Designing a minibinder against a bacterial polyketide cyclase

This site on a bacterial polyketide cyclase poses a problem of mixed chemistry: hydrophobic side chains on a helix and nearby strands lie beside acidic and polar ones. A binder must cover the greasy surface without stranding charges away from water. All structures and binding outcomes here come from computation, not measurement.

The target sequence is: MWTTAETATTPLPRDRVWEAVRDLHTGALTYSGADGFELHGPFAVGTELTVTPEGQESIRSTIAVLEPGRTYADVTEFGDVRLTFRYDLEDGPGDDTAGEPAGTVVRYSLTIDGPGADAVGPELGPQISADFPESLAALLAESERRAGRSRLDA

The starting binder, 66 residues long, is: SEEEPEEILEKLFFFLLSRFGNGSVEALKRIFKALEKYVEGKDPEYKKALEKLKKKAEEKGFFFFF

The two are predicted to dock like this:
Amino acid sequence: MWTTAETATTPLPRDRVWEAVRDLHTGALTYSGADGFELHGPFAVGTELTVTPEGQESIRSTIAVLEPGRTYADVTEFGDVRLTFRYDLEDGPGDDTAGEPAGTVVRYSLTIDGPGADAVGPELGPQISADFPESLAALLAESERRAGRSRLDA
Amino acid sequence: SEEEPEEILEKLFFFLLSRFGNGSVEALKRIFKALEKYVEGKDPEYKKALEKLKKKAEEKGFFFFF
Repeated sequence: MWTTAETATTPLPRDRVWEAVRDLHTGALTYSGADGFELHGPFAVGTELTVTPEGQESIRSTIAVLEPGRTYADVTEFGDVRLTFRYDLEDGPGDDTAGEPAGTVVRYSLTIDGPGADAVGPELGPQISADFPESLAALLAESERRAGRSRLDA
Repeated sequence: SEEEPEEILEKLFFFLLSRFGNGSVEALKRIFKALEKYVEGKDPEYKKALEKLKKKAEEKGFFFFF
């Protein structure tokens, strides 16, 4: 088994970040640099989705973990190699006594497991996850833009 | 449905290539090094499928014969 994670924070409430994670993976949200997602059924564990990286062939994935407001994970398999892409959301350390909202801590992780993982994971896991800092930052920036647009209702 | 070794390797190759951002010689060497390790100990058809994939990639102008 091989695993890595990237962590970032945002002042947004956890539910707002969750809406962006959900809307990305249901295909309702698109933005520059995001993978395309097409959900083939309800937003629920066991539903398949098609993932289309920009300018590339589509791959199939399956929702494996879904805890609203907290955790989303999907699994892609290539033979006996399994890749799990996972978001974990937690309330930030905020200071209610100072009037500061908690914000959200977001963890984006990749786990490579299965019988083929030892051959592939250490060699290629770092490259598969190399864009995680940028991808996570882009998701949070888009989440913040969406919150700003709602506030500036015209 | 069950996928043939060639289909599995092609999907994995293109997925990995997308994560490297381009088809640099070093990226291709690393991808094929990992694929060679992946096919070790599998049915002999996997090694044949990998050799076929290498030829297809070479025909498309990717340089991965060192």

Binder helix 1 lies against target F78, L124 and I128, while helix 2 runs past target E123 toward D80. Replacements are always in the binder, and each candidate is built from and compared with the best design so far, initially the starting one.

The first candidate combines L12R and A34M. L12 packs on target F78, and A34 on target E123 and L124. It ranks far worse. No reliable pose emerges, so new contacts are unknown; a charge against an aromatic ring is a plausible cause, but the replacements are not separated.

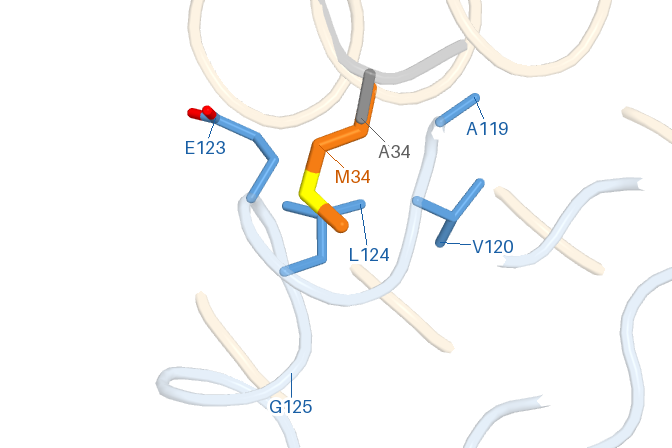
A34M laid onto the earlier pose near target V120, E123 and L124, with the old side chain gray, the new orange and target residues blue. Only one of the repeated predictions is pictured each time, with dashes for its possible hydrogen bonds; a bond that most other predictions lack is treated as absent in the text.

R30H and K42L replace residues that form salt bridges with target E123 and D80, respectively; R30 also hydrogen-bonds to the E123 backbone. The pair is predicted to destabilize the complex. The pose is uncertain, perhaps because neither new side chain offers those acids a dependable positive charge.

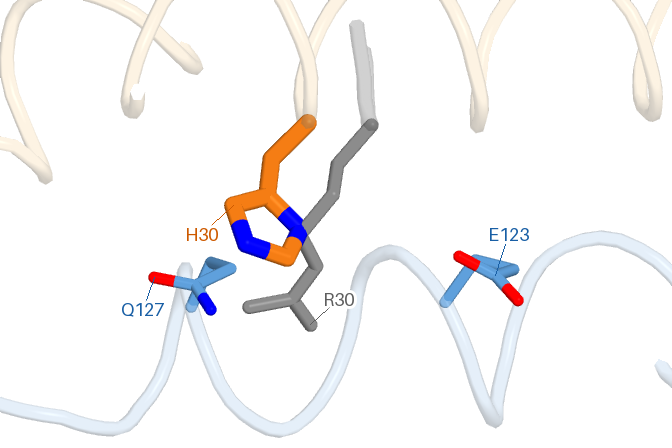
R30H beside target E123 and Q127.

L16A shortens a helix 1 leucine that rests on target L124 and I128. This candidate ranks better and becomes the best design so far. Alanine only grazes L124. Lost contact does not explain the gain, though a smaller residue may let the helix settle more comfortably.

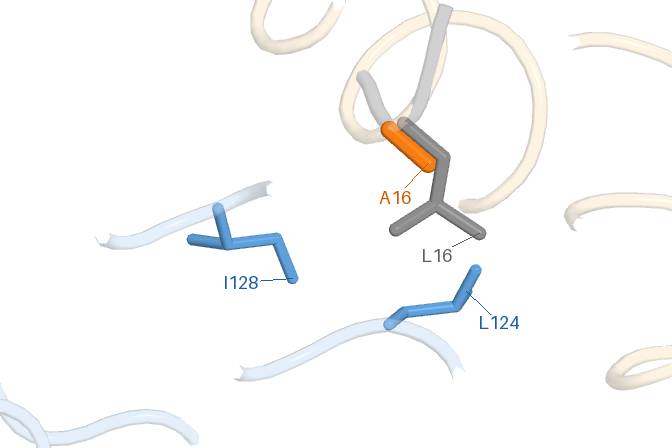
L16A beside target L124 and I128.

Next come F15M and K33R. F15 sits among target I59, F78, L83, F85 and I128, and K33 leans on target E123. The result is a much poorer predicted binder. Methionine reaches the same partners and arginine forms a salt bridge with E123, so the contacts give no explanation. The pocket may prefer a rigid ring, but either replacement could be responsible.

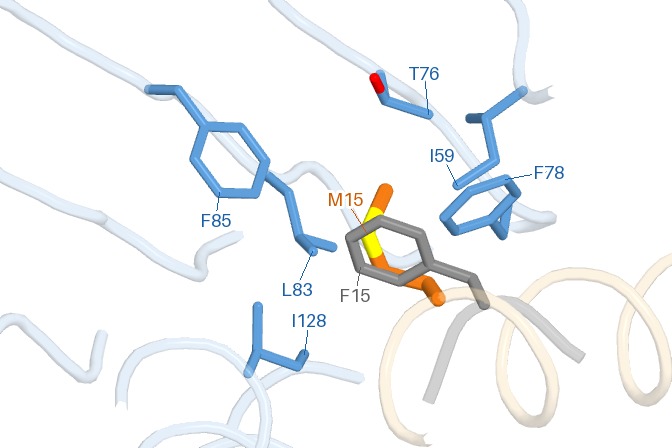
F15M among target I59, F78, L83, F85 and I128.

F20N and A27D alter a ring touching target Q127 and an alanine with no steady target contact. The ranking hardly moves. N20 only brushes Q127, D27 packs against it, and binder R30 loses its hydrogen bond to the E123 backbone. Gains and losses may cancel.

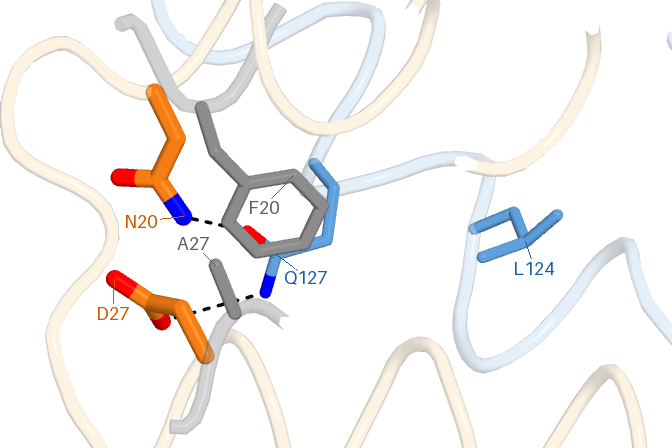
F20N and A27D near target L124 and Q127.

F20N is now paired with F62Y, in a loop without lasting target contact. Predicted stability is essentially unchanged, and neither replacement is kept. N20 hydrogen-bonds to the Q127 backbone, Y62 grazes target Q56, and small shifts elsewhere seem to balance.

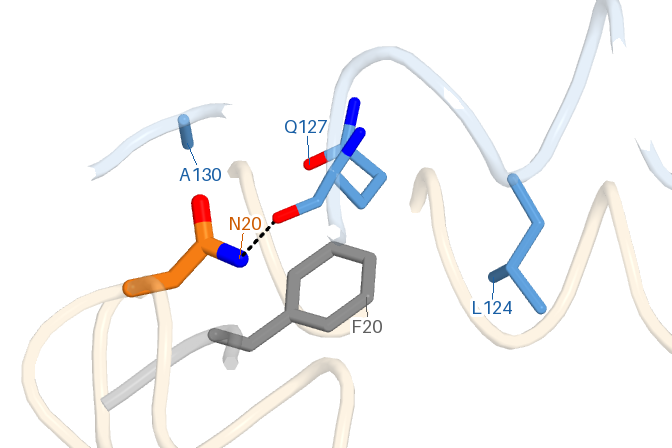
F20N near target L124, Q127 and A130.

F14D and R19K both lie in helix 1. F14 skims target Q56, while R19 forms salt bridges with target D35 and D131, hydrogen-bonds with Q127 and I128, and packs on I128. Together they are predicted to stabilize the complex, and both carry forward. D14 still skims Q56. K19 loses the salt bridges but keeps the Q127 backbone bond and I128 packing, and binder K37 gains a bridge to E123. The old bridges appear dispensable, though neither replacement can be credited alone.

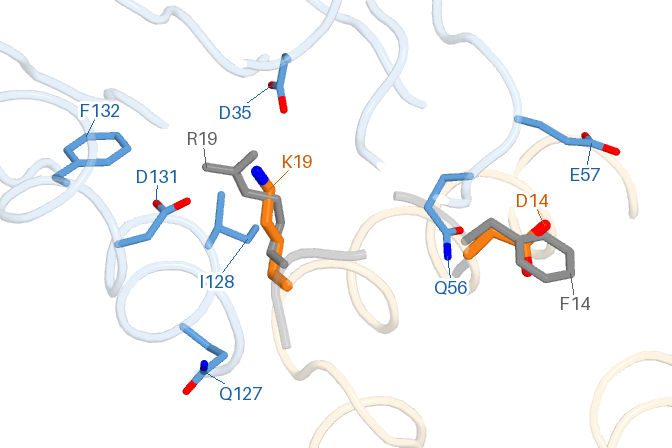
R19K and F14D with target D35, Q56, Q127, I128 and D131.

K33E and K42F remove lysines that pair with target E123 and D80. This candidate ranks far worse. E33 puts a negative charge close to E123, F42 packs on target P115 instead, and binder Y38 loses its hydrogen bond to D80. Repulsion and lost acid partners probably both contribute.

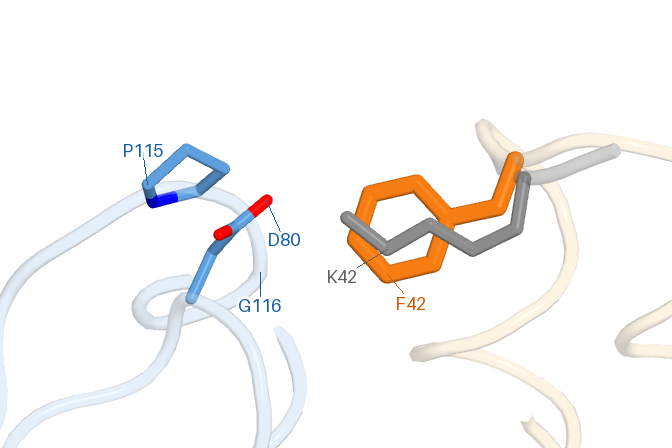
K42F near target D80, P115 and G116.

L12K alone replaces the leucine lying on target F78. It is predicted to destabilize the complex severely. No dependable pose is found. Burying a charge on this hydrophobic patch is likely too costly, which also fits the earlier L12R result.

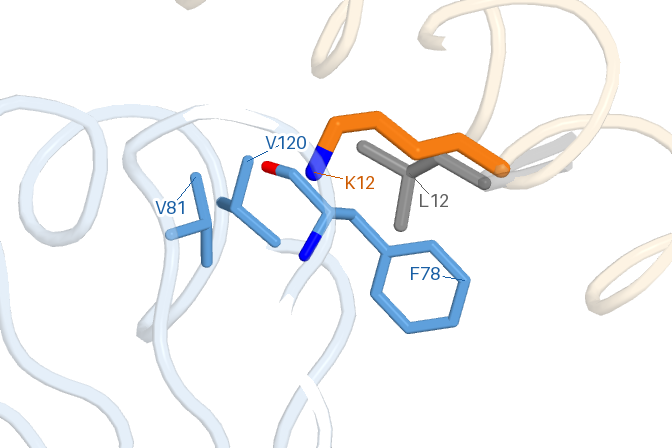
L12K laid onto the earlier pose near target F78, V81 and V120.

D14M and A34F change the aspartate grazing target Q56 and the alanine against target E123 and L124. The candidate is a better predicted binder and becomes the best design so far. M14 has no steady target contact, whereas F34 packs on target V120 and E123. Binder F15 now reaches L124 and S18 hydrogen-bonds to Q56, although K33 leaves E123. The ring probably covers hydrophobic surface that alanine leaves open.

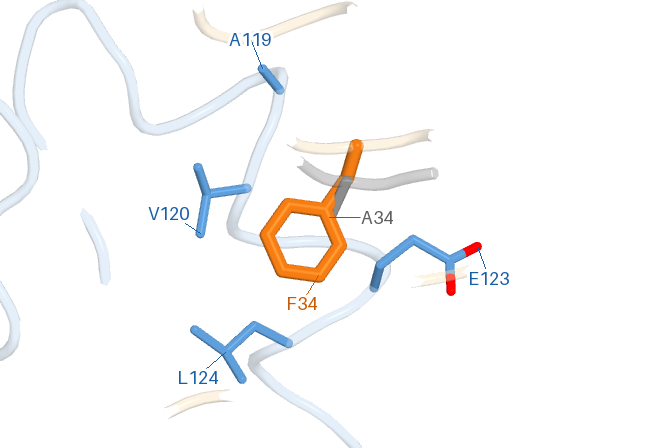
A34F beside target A119, V120, E123 and L124.

F34A takes that ring off target V120 and E123 while leaving M14 in place. The design ranks worse. Alanine returns to E123 and L124 and binder K33 regains its salt bridge, but L12 loses V120 and F15 loses L124. This isolates the contribution of F34, which seems to support its neighbours' packing too.

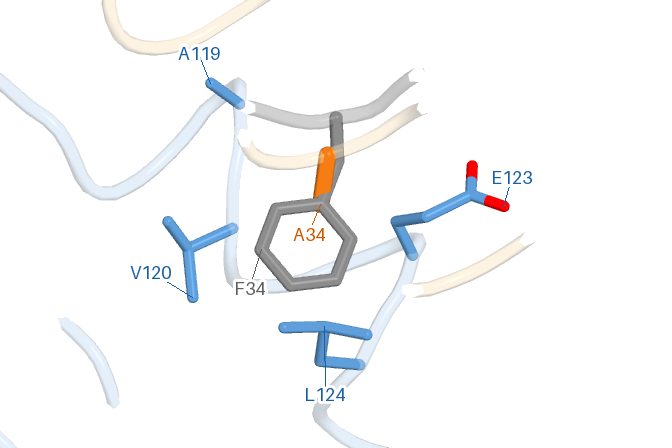
F34A beside target A119, V120, E123 and L124.

F20N and F32W replace one ring that now packs on both target L124 and Q127, and another without steady target contact. A far poorer predicted binder results. N20 hydrogen-bonds to Q127 but misses L124, W32 finds no partner, and binder L12 loses V120. Lost hydrophobic cover may be the cause, though W32 could also disturb the binder.

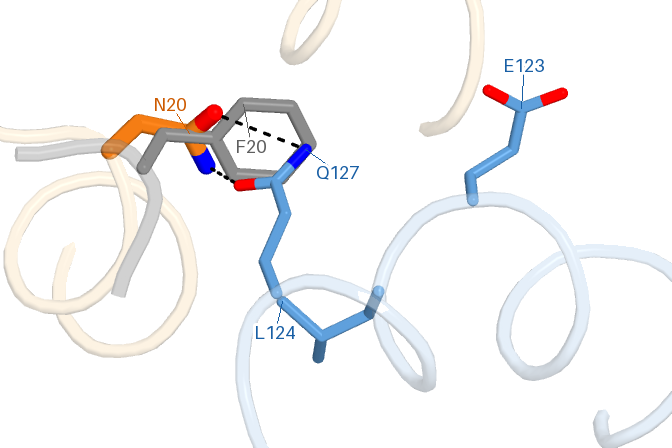
F20N near target E123, L124 and Q127.

G21K adds a side chain to a loop position with no regular target partner. The candidate ranks about level and is not kept. Lysine barely reaches target D131, apparently too fleetingly to matter.

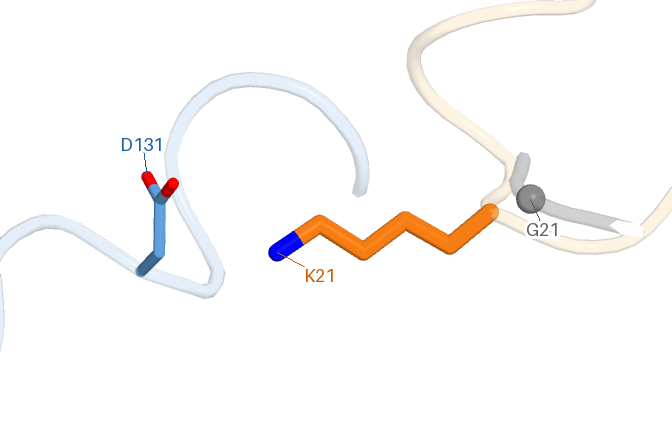
G21K near target D131.

F20N and A27D return on the newer design, where F20 covers target L124 and Q127 and A27 has no steady contact. This time the pair ranks far worse. N20 only brushes Q127, D27 finds no partner, binder L12 loses V120, and R30 loses its bridge to E123. The same pair was neutral earlier, suggesting that F20 matters more once it also packs on L124.

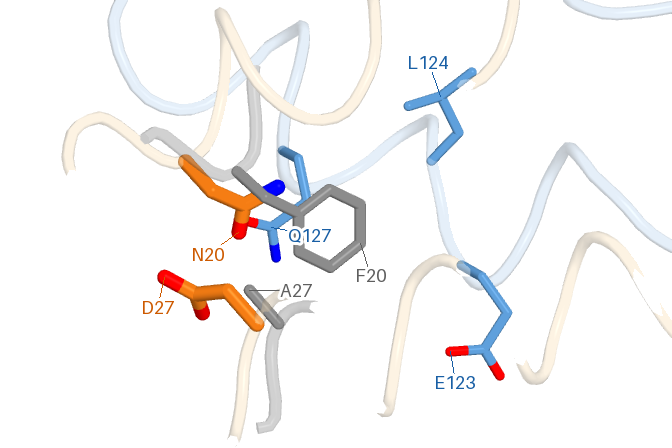
F20N and A27D near target E123, L124 and Q127.

F34A and V39A trim the ring on target V120 and E123 and a valine without lasting target contact. The combination is predicted to destabilize the complex. A34 falls back on E123 and L124, A39 makes no steady contact, and binder Y38 loses V120. The outcome resembles F34A alone, so the missing ring is probably explanation enough.

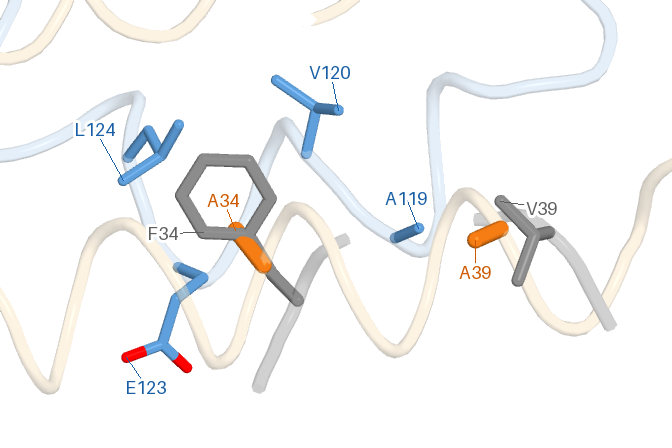
F34A and V39A, with target V120, E123 and L124.

G41E changes a loop glycine that does not steadily touch the target. Predicted binding stays about the same, and the replacement is dropped. Glutamate finds no partner either, presumably facing solvent.

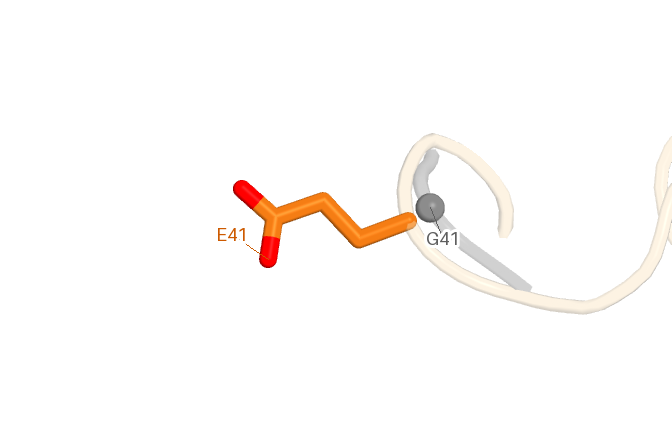
G41E, with no target residue close enough to draw.

S18A joins G41E, replacing a serine that packs on and hydrogen-bonds to target Q56. The ranking shows no real change, so neither is adopted. Alanine keeps the packing and E41 remains free. The hydrogen bond seems worth little, perhaps because water can satisfy Q56 equally well.

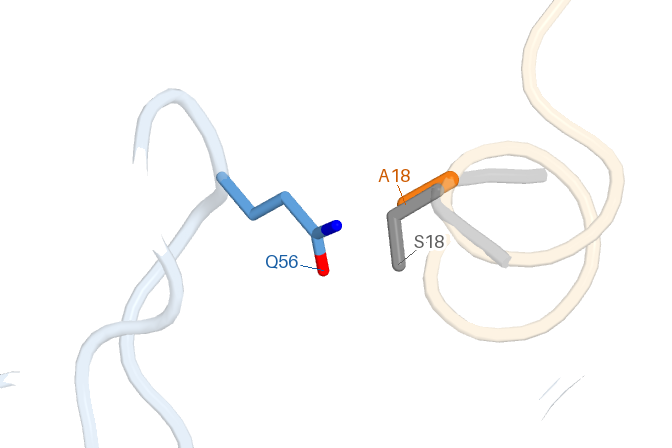
S18A beside target Q56.

F20N and G21K alter the ring on target L124 and Q127 and the uninvolved glycine beside it. They are predicted to destabilize the complex greatly. N20 hydrogen-bonds to Q127, K21 has no steady partner, and binder L12 again loses V120. Since G21K alone is neutral, losing the ring is the likely cause.

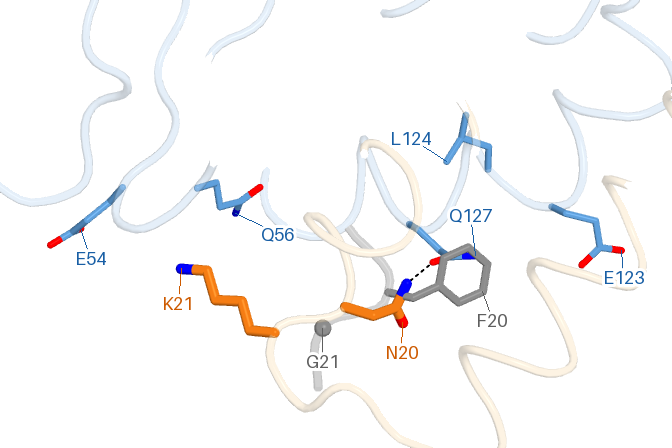
F20N and G21K with target Q56, E123, L124 and Q127.

The best design overall carries F14M, L16A, R19K and A34F. It ranks far better than the start, and its interface is predicted with confidence.

Its sequence is: SEEEPEEILEKLFMFALSKFGNGSVEALKRIFKFLEKYVEGKDPEYKKALEKLKKKAEEKGFFFFF

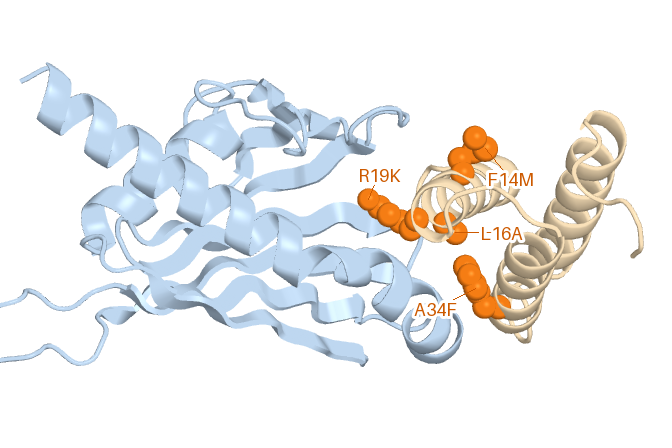
The final complex, with the target pale blue, the binder pale orange and side chains that differ from the start as orange spheres.

The predictions favor continuous hydrophobic cover of this target. Binder L12 lies on target F78 and V120, F15 fills the pocket around I59, F78, L83 and I128, F20 covers L124, and F34 rests on V120. The evidence is most direct for leucine at 12 and phenylalanine at 34, while position 16 does better with alanine than leucine.

At the edges, the favored design keeps binder R30 against target E123, and K42 and Y38 against target D80, although R30 and K42 are changed only alongside other residues and Y38 is untested. Binder positions 18, 21 and 41 tolerate the replacements tried, and lysine serves at 19 without arginine's salt bridges. The predictions argue against a positive charge at 12, probably against an acid facing target E123, and against trading the ring at 20 for a small polar side chain once it covers L124.